Substitutions in a minibinder against a Bacillota transcriptional repressor

The target is a transcriptional repressor from Bacillota, possibly a single domain of it.

Target sequence: MSGEVETKALEVDRLQLIKKLIRGKGFKLTRPRKLILEHFLESDRHLTVEEIYQRLESTKIGIATVYRNVKLFHNMGIINEILVDGVAHYELKIYSKKALHLHFQCMECDDLIDIHDKELTMDYLKLNRSIEDKMNLEIYDAKIMYIGLCEKCKDKR

Starting binder sequence: SNEENRRKKIEMLLRWIRMTTQRLKDAIEEYANETSKKKKEEIFEEIIGIIDELVFLFEDLEEAMQ

Predicted starting complex, target first:
């Protein structure tokens, strides 16, 4: 019950992110563009044009329209292209390893943990936006290393 | 390789062109069979949109063949 309320609040924040990404580049947020970006936001993994098309089948948006907008987003720098066995896959830039360099290193065992989570990513983006607004900056990359005790070493204390 | 990736892209585009051409054929048939003036106008707009989609795919195919 409470998880659904928090999920809907995050969806509103994610929609605002979509609007900012498109409008910041000077383009309209058309229905196909909104729907395509929402699927990227909902996915933890990279997607092909055909996978996006299949998810949008009920909308009757053609595969060429999906392809055109995916290429547009890539040219705008909103998504990354990754070739897997010669087939292009795409993901939001905010989920790429370069955009999300959140690492944790345990002080005790030196274990290195990559932090990759949708909810934490959205919180991180909100922080970055606040920094940009308050400091009048544009942030393109960040490298963050958290230092502390991992689950195993924390429990030994 | 670059040549293998280019070949795969060409094959993908040809597949999408075939899919989109079938959509065009179906829409033309629907137009021909429709009697409602309002619905015919809507189908005609759909046909024009599909043609625009085909033009985009062929432009990308031409680029990939270079």
């Amino acid at each position: 019950m409470s998880g659904e309320v928090e999920t809907k609040a995050l969806e509103v924040d994610r929609l605002q992110l979509i609007k900012k990404l498109i409008r910041g580049k000077g383009f309209k947020l058309t229905r196909p563009r909104k729907l395509i970006l929402e699927h990227f936001l909902e996915s933890d993994r990279h997607l092909t044009v055909e996978e996006i098309y299949q998810r949008l089948e009920s909308t009757k948006i053609g595969i060429a329209t999906v392809y055109r907008n995916v290429k547009l987003f890539h040219n705008m720098g909103i998504i990354n292209e990754i070739l897997v066995d010669g087939v292009a896959h795409y993901e939001l830039k905010i989920y790429s390893k370069k955009a999300l360099h959140l690492h944790f290193q345990c002080m005790e065992c030196d274990d290195l943990i990559d932090i990759h989570d949708k909810e934490l990513t959205m919180d991180y983006l909100k922080l970055n936006r606040s920094i940009e607004d308050k400091m009048n900056l544009e942030i393109y990359d960040a490298k963050i290393m958290y230092i502390g005790l991992c689950e195993k070493c924390k429990d030994k204390r | 390789s670059n040549e293998e990736n280019r070949r795969k892209k060409i094959e993908m585009l040809l597949r999408w062109i075939r899919m989109t051409t079938q959509r065009l054929k179906d829409a033309i048939e629907e137009y021909a069979n429709e009697t409602s003036k309002k619905k015919k106008e809507e189908i005609f707009e759909e046909i024009i949109g599909i043609i625009d989609e085909l033009v985009f795919l062929f432009e990308d195919l031409e680029e990939a063949m270079q």

All structures and outcomes here come from computing and comparing predicted complexes, not from measurement.

1. What happens when the binder takes D60E, in helix 2? Prediction: a gain over the starting design. Both acids hydrogen-bond to target Y67, rest against its ring and form a salt bridge with target K71. Glutamate, longer by one methylene, also lies along K71, which may outweigh the contact that binder L13 loses with Y67. This variant becomes the running best.

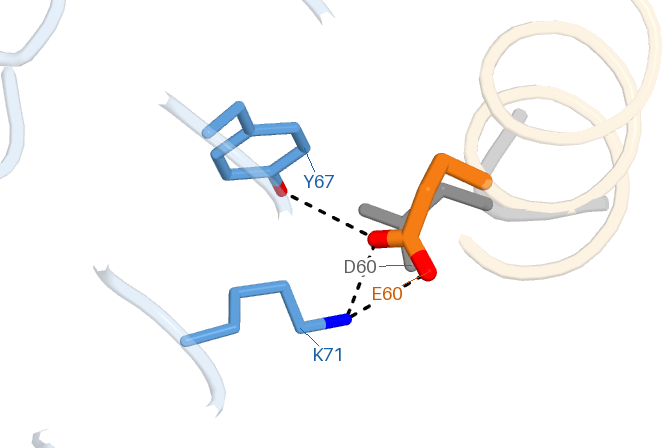
D60E beside target Y67 and K71, with the old side chain gray, the new one orange and target residues blue. Dashes in these pictures mark polar contacts in a single prediction; the discussion ignores those that don't recur across predictions.

2. What do W16Y in helix 1 and K40R, G49H and E53N in helix 2 do together? Prediction: they bring a gain. Y16 covers target V49, E50, I63 and Y67 as tryptophan does, though without the hydrogen bond to E50. N53 stays against target A64 and adds hydrogen bonds to target T65 and R68. H49 only grazes T65, and position 40 has no lasting target contact either way. The new hydrogen bonds are a plausible cause, but no substitution is isolated. All four join D60E in the running best.

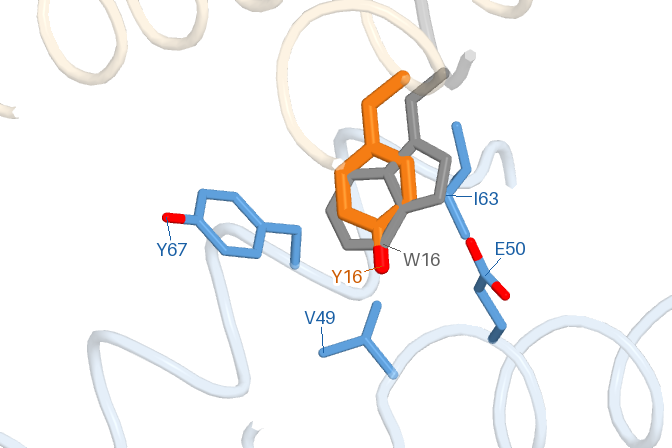
W16Y among target V49, E50, I63 and Y67.

3. How does the binder fare with K9M, M12N, D52H and F56L? Prediction: a large loss, with no reliable placement on the target. In the running best, binder M12 touches target Y67, D52 forms a salt bridge with target R68, and F56 lies against both. Disturbing these contacts may cost more than any relief from removing binder K9's positive charge near target K71. The running best stands.

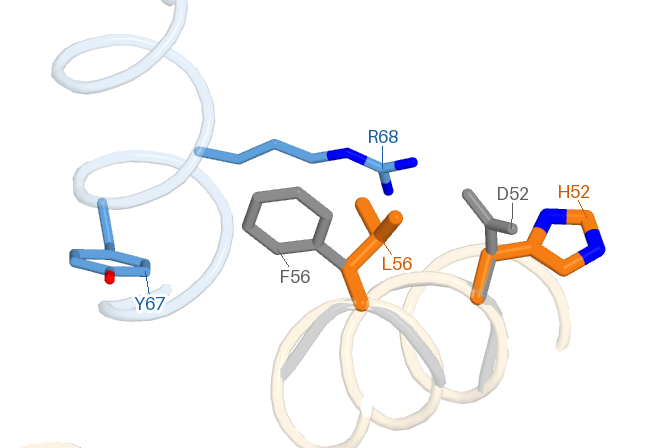
F56L and D52H, overlaid on the earlier pose, with target Y67 and R68.

4. What about M12D, R23M, F56L and L57P? Prediction: the loss is large, and the binding mode becomes uncertain. Methionine cannot reproduce the hydrogen bond from binder R23 to the backbone of target K60, and the other substitutions all alter side chains around target Y67. Proline may also distort helix 2 where L57 meets target A64 and Y67. The blame cannot be divided, and none is kept.

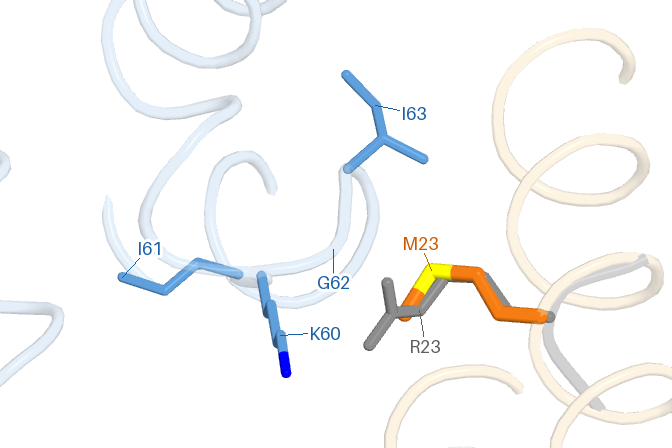
R23M, superimposed on the earlier pose, near target K60, I61, G62 and I63.

5. What does N53W do on its own? Prediction: a large loss, leaving no dependable model of the complex. The binder's small asparagine fits against target A64 while hydrogen-bonding to target T65 and R68. A bulky indole probably cannot fit that space or replace those bonds, so N53 stays.

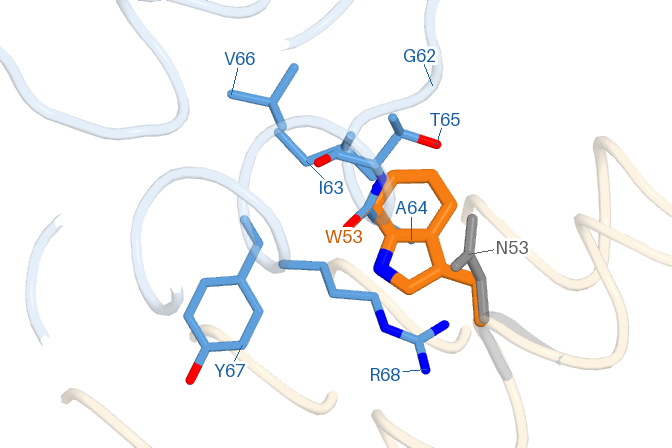
N53W, placed on the earlier pose, with target residues G62 through R68.

6. Suppose helix 1 takes K8E: what follows? Prediction: a large loss. Binder K8 donates a hydrogen bond to the backbone of target D85 and rests against target G86, whereas glutamate hardly reaches either. It cannot donate that bond, and its charge may be repelled by D85. The running best keeps K8.

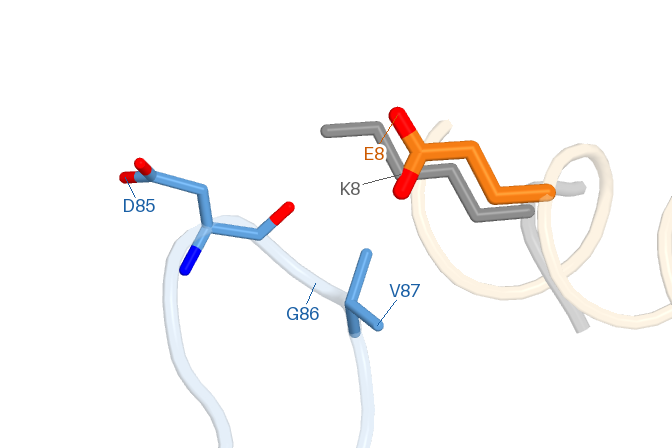
K8E next to target D85, G86 and V87.

7. What is the effect of E60R? Prediction: this substitution causes a large loss. The binder gives up its salt bridge to target K71 and its hydrogen bond to target Y67, retaining only a glancing contact with the tyrosine. Arginine presumably suits this site poorly because it offers a positive charge to a lysine. E60 remains.

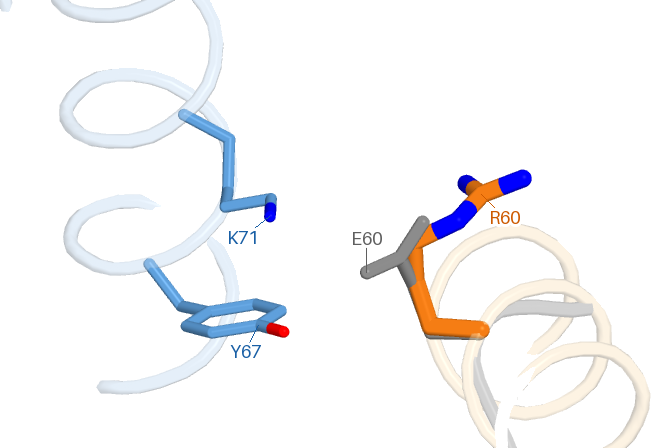
E60R with target Y67 and K71.

8. And E60K, at the same position? Prediction: a large loss too, this time without a trustworthy docking. Lysine cannot pair with target K71 as binder E60 does. Since both acids make the salt bridge and both bases fare badly, the site appears to favor negative charge. The running best is unchanged.

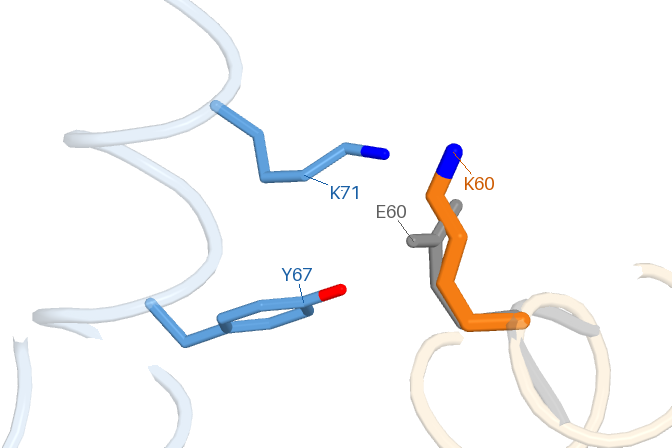
E60K, overlaid on the earlier pose, beside target Y67 and K71.

9. Where do S1N, T21I, R23Q and E45V leave the binder? Prediction: essentially no change. Binder positions 1, 21 and 45 make no persistent target contact before or after. R23 hydrogen-bonds to the backbone of target K60 and lies against target G62, while Q23 merely brushes them. That loop contact therefore seems dispensable, unless the other substitutions compensate. The variant is not carried forward.

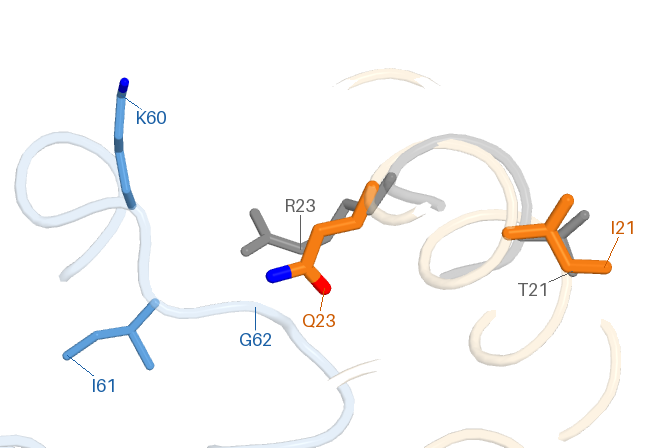
R23Q and T21I, shown with target K60, I61 and G62.

10. What comes of combining K9R, Y16K, L57I and E60L? Prediction: a large loss, with the binder's position unresolved. Y16K puts a charge where a ring covers target V49, E50, I63 and Y67, a largely nonpolar patch. E60L removes the salt bridge to target K71, K9R keeps a positive charge nearby, and L57I reshapes the side chain facing target A64 and Y67. Several of these could contribute, and all are dropped.

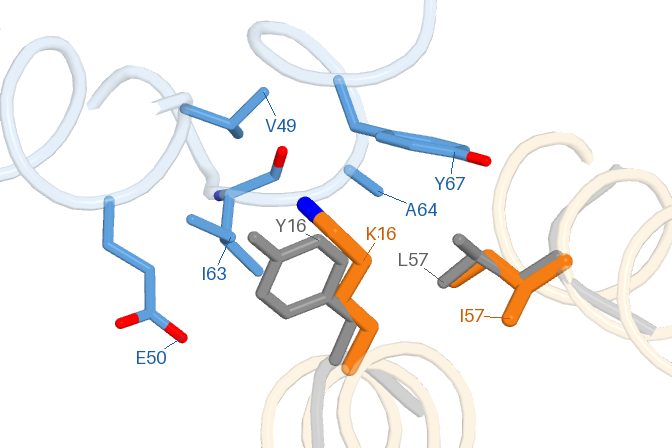
Y16K and L57I, set on the earlier pose, with target V49, E50, I63, A64 and Y67.

11. How does A32D, in helix 1, compare with the running best? Prediction: it gives a large loss and no reliable complex. Binder A32 has no lasting contact with the target, so the contacts do not explain this. Aspartate favors helices less than alanine does and might unsettle the binder's own fold. A32 is retained.

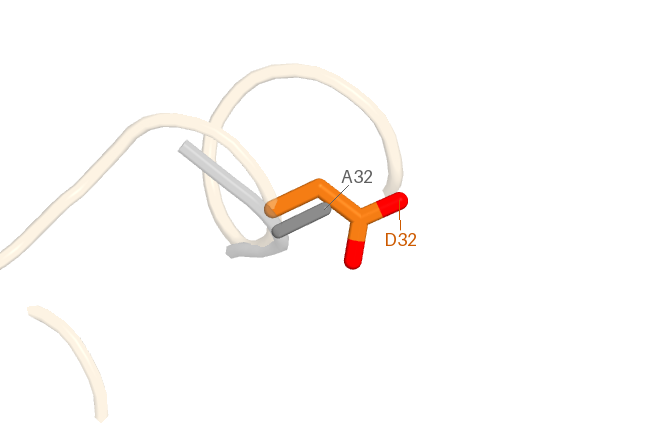
A32D, with no target residue near enough to be drawn.

12. What if the binder carries K8P, Y16K, R23K and H49K? Prediction: a large loss, and no convincing arrangement of the two chains. Proline removes the side chain that bonds to the backbone of target D85 and may bend helix 1, while Y16K takes the ring away from target I63 and Y67. These seem likelier causes than the changes facing target K60 (R23K) and T65 (H49K), though none is isolated. The running best holds.

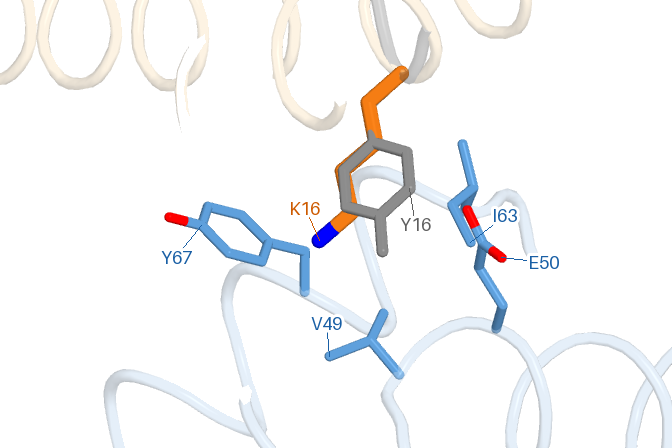
Y16K, superimposed on the earlier pose, among target V49, E50, I63 and Y67.

13. What does D52W do in helix 2? Prediction: the result is a large loss. Binder D52 forms a salt bridge with target R68, whereas tryptophan finds no stable partner on the target. An aromatic ring can stack against arginine, but here the charge pair appears to be what counts. D52 stays.

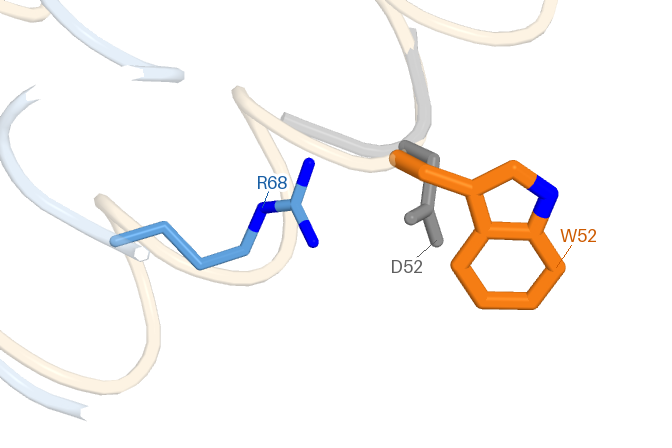
D52W beside target R68.

14. How does the interface respond to Y16I? Prediction: with a loss, though not a large one. Isoleucine keeps target I63 and Y67 and reaches A64, but lets go of target V49 and E50. Meanwhile binder T20 gains contact with A64 and binder L57 loses it. The shorter, branched side chain seems unable to span the patch as a ring does, and Y16 is kept.

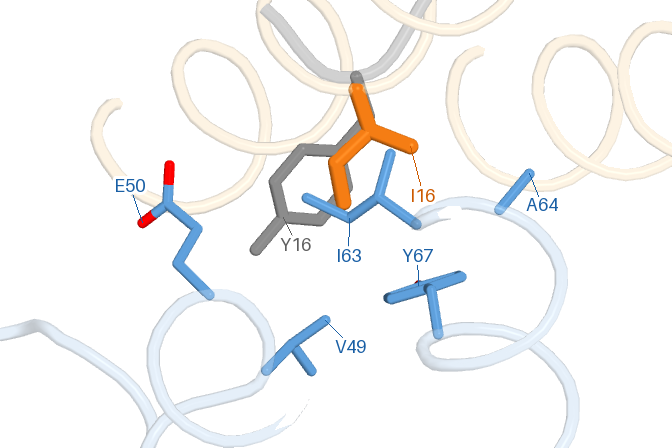
Y16I with target V49, E50, I63, A64 and Y67.

15. What should we expect from K9R, Y16F, L57V and E60Y? Prediction: a large loss, with no well-defined binding mode. F16 preserves a ring, but valine offers less reach toward target A64 and Y67. E60Y removes the acid paired with target K71, while position 9 stays positive. The lost charge pair would fit the other results at position 60, although this variant cannot single it out. Nothing is adopted.

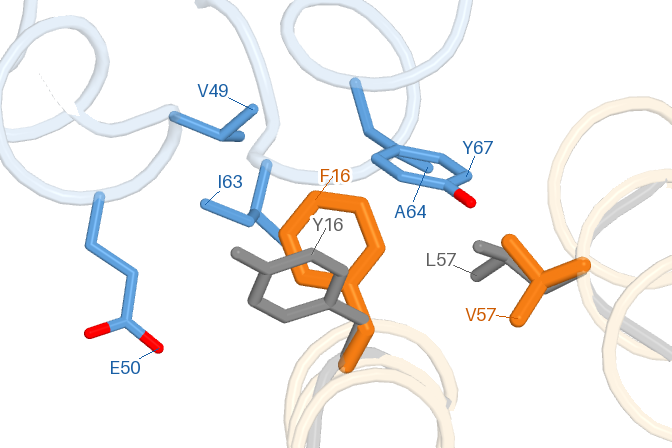
Y16F and L57V, overlaid on the earlier pose, with target V49, E50, I63, A64 and Y67.

16. How do N5T, Y16F, N53K and F56L play out? Prediction: together they produce a large loss, and the binder cannot be placed with confidence. In the running best, binder N5 only skims target L83 and G86, and Y16F removes just a hydroxyl. N53K brings positive charge toward target R68, and F56L removes the ring lying against target Y67 and R68. These two are plausible but unproven causes, and the variant is set aside.

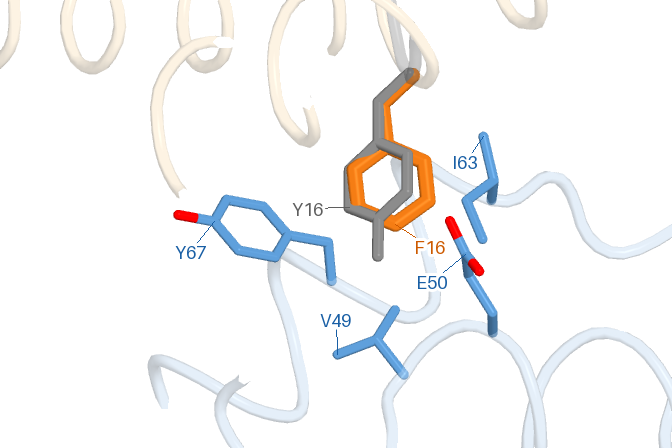
Y16F, placed on the earlier pose, near target V49, E50, I63 and Y67.

The best design overall is variant 2, carrying W16Y, K40R, G49H, E53N and D60E. It shows a large predicted gain over the start, and its interface is modelled with confidence.

Final binder sequence: SNEENRRKKIEMLLRYIRMTTQRLKDAIEEYANETSKKKREEIFEEIIHIIDNLVFLFEELEEAMQ

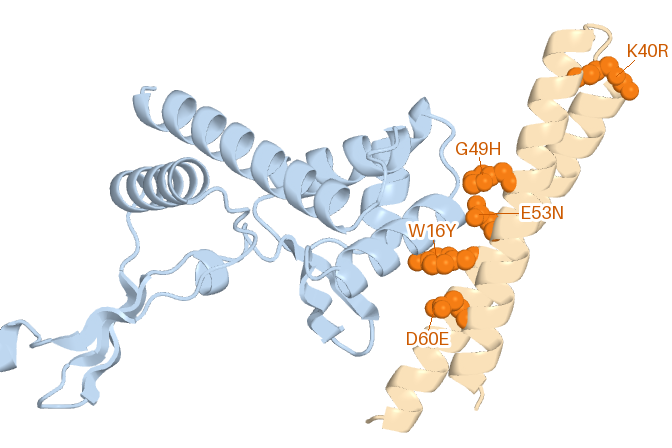
The whole final complex, with the target pale blue, the binder pale orange and side chains that differ from the start as orange spheres.

What, then, does this target want? The predictions favor a nonpolar surface around target Y67, supplied by binder M12, L13, Y16, F56 and L57, with binder M19 against target Y53 and I63. At binder position 16, an aromatic ring that also reaches target V49 and E50 does better than isoleucine.

Around that surface, they favor matched polar partners on the binder: glutamate at 60 for target K71 and Y67, aspartate at 52 for target R68, and lysine at 8 for the backbone of target D85. A compact hydrogen-bonding residue at 53 suits target T65 and R68. Binder R15 pairs with target E50 but is untested, while R23 appears more negotiable.

The predictions argue against positive charge at binder position 60, an acid at 8, tryptophan at 52 or 53, and aspartate at 32, even though that position lies off the interface. Prolines within the helices, lysine at 16 and leucine at 56 also warrant caution, though their predicted losses come only in combination with other substitutions.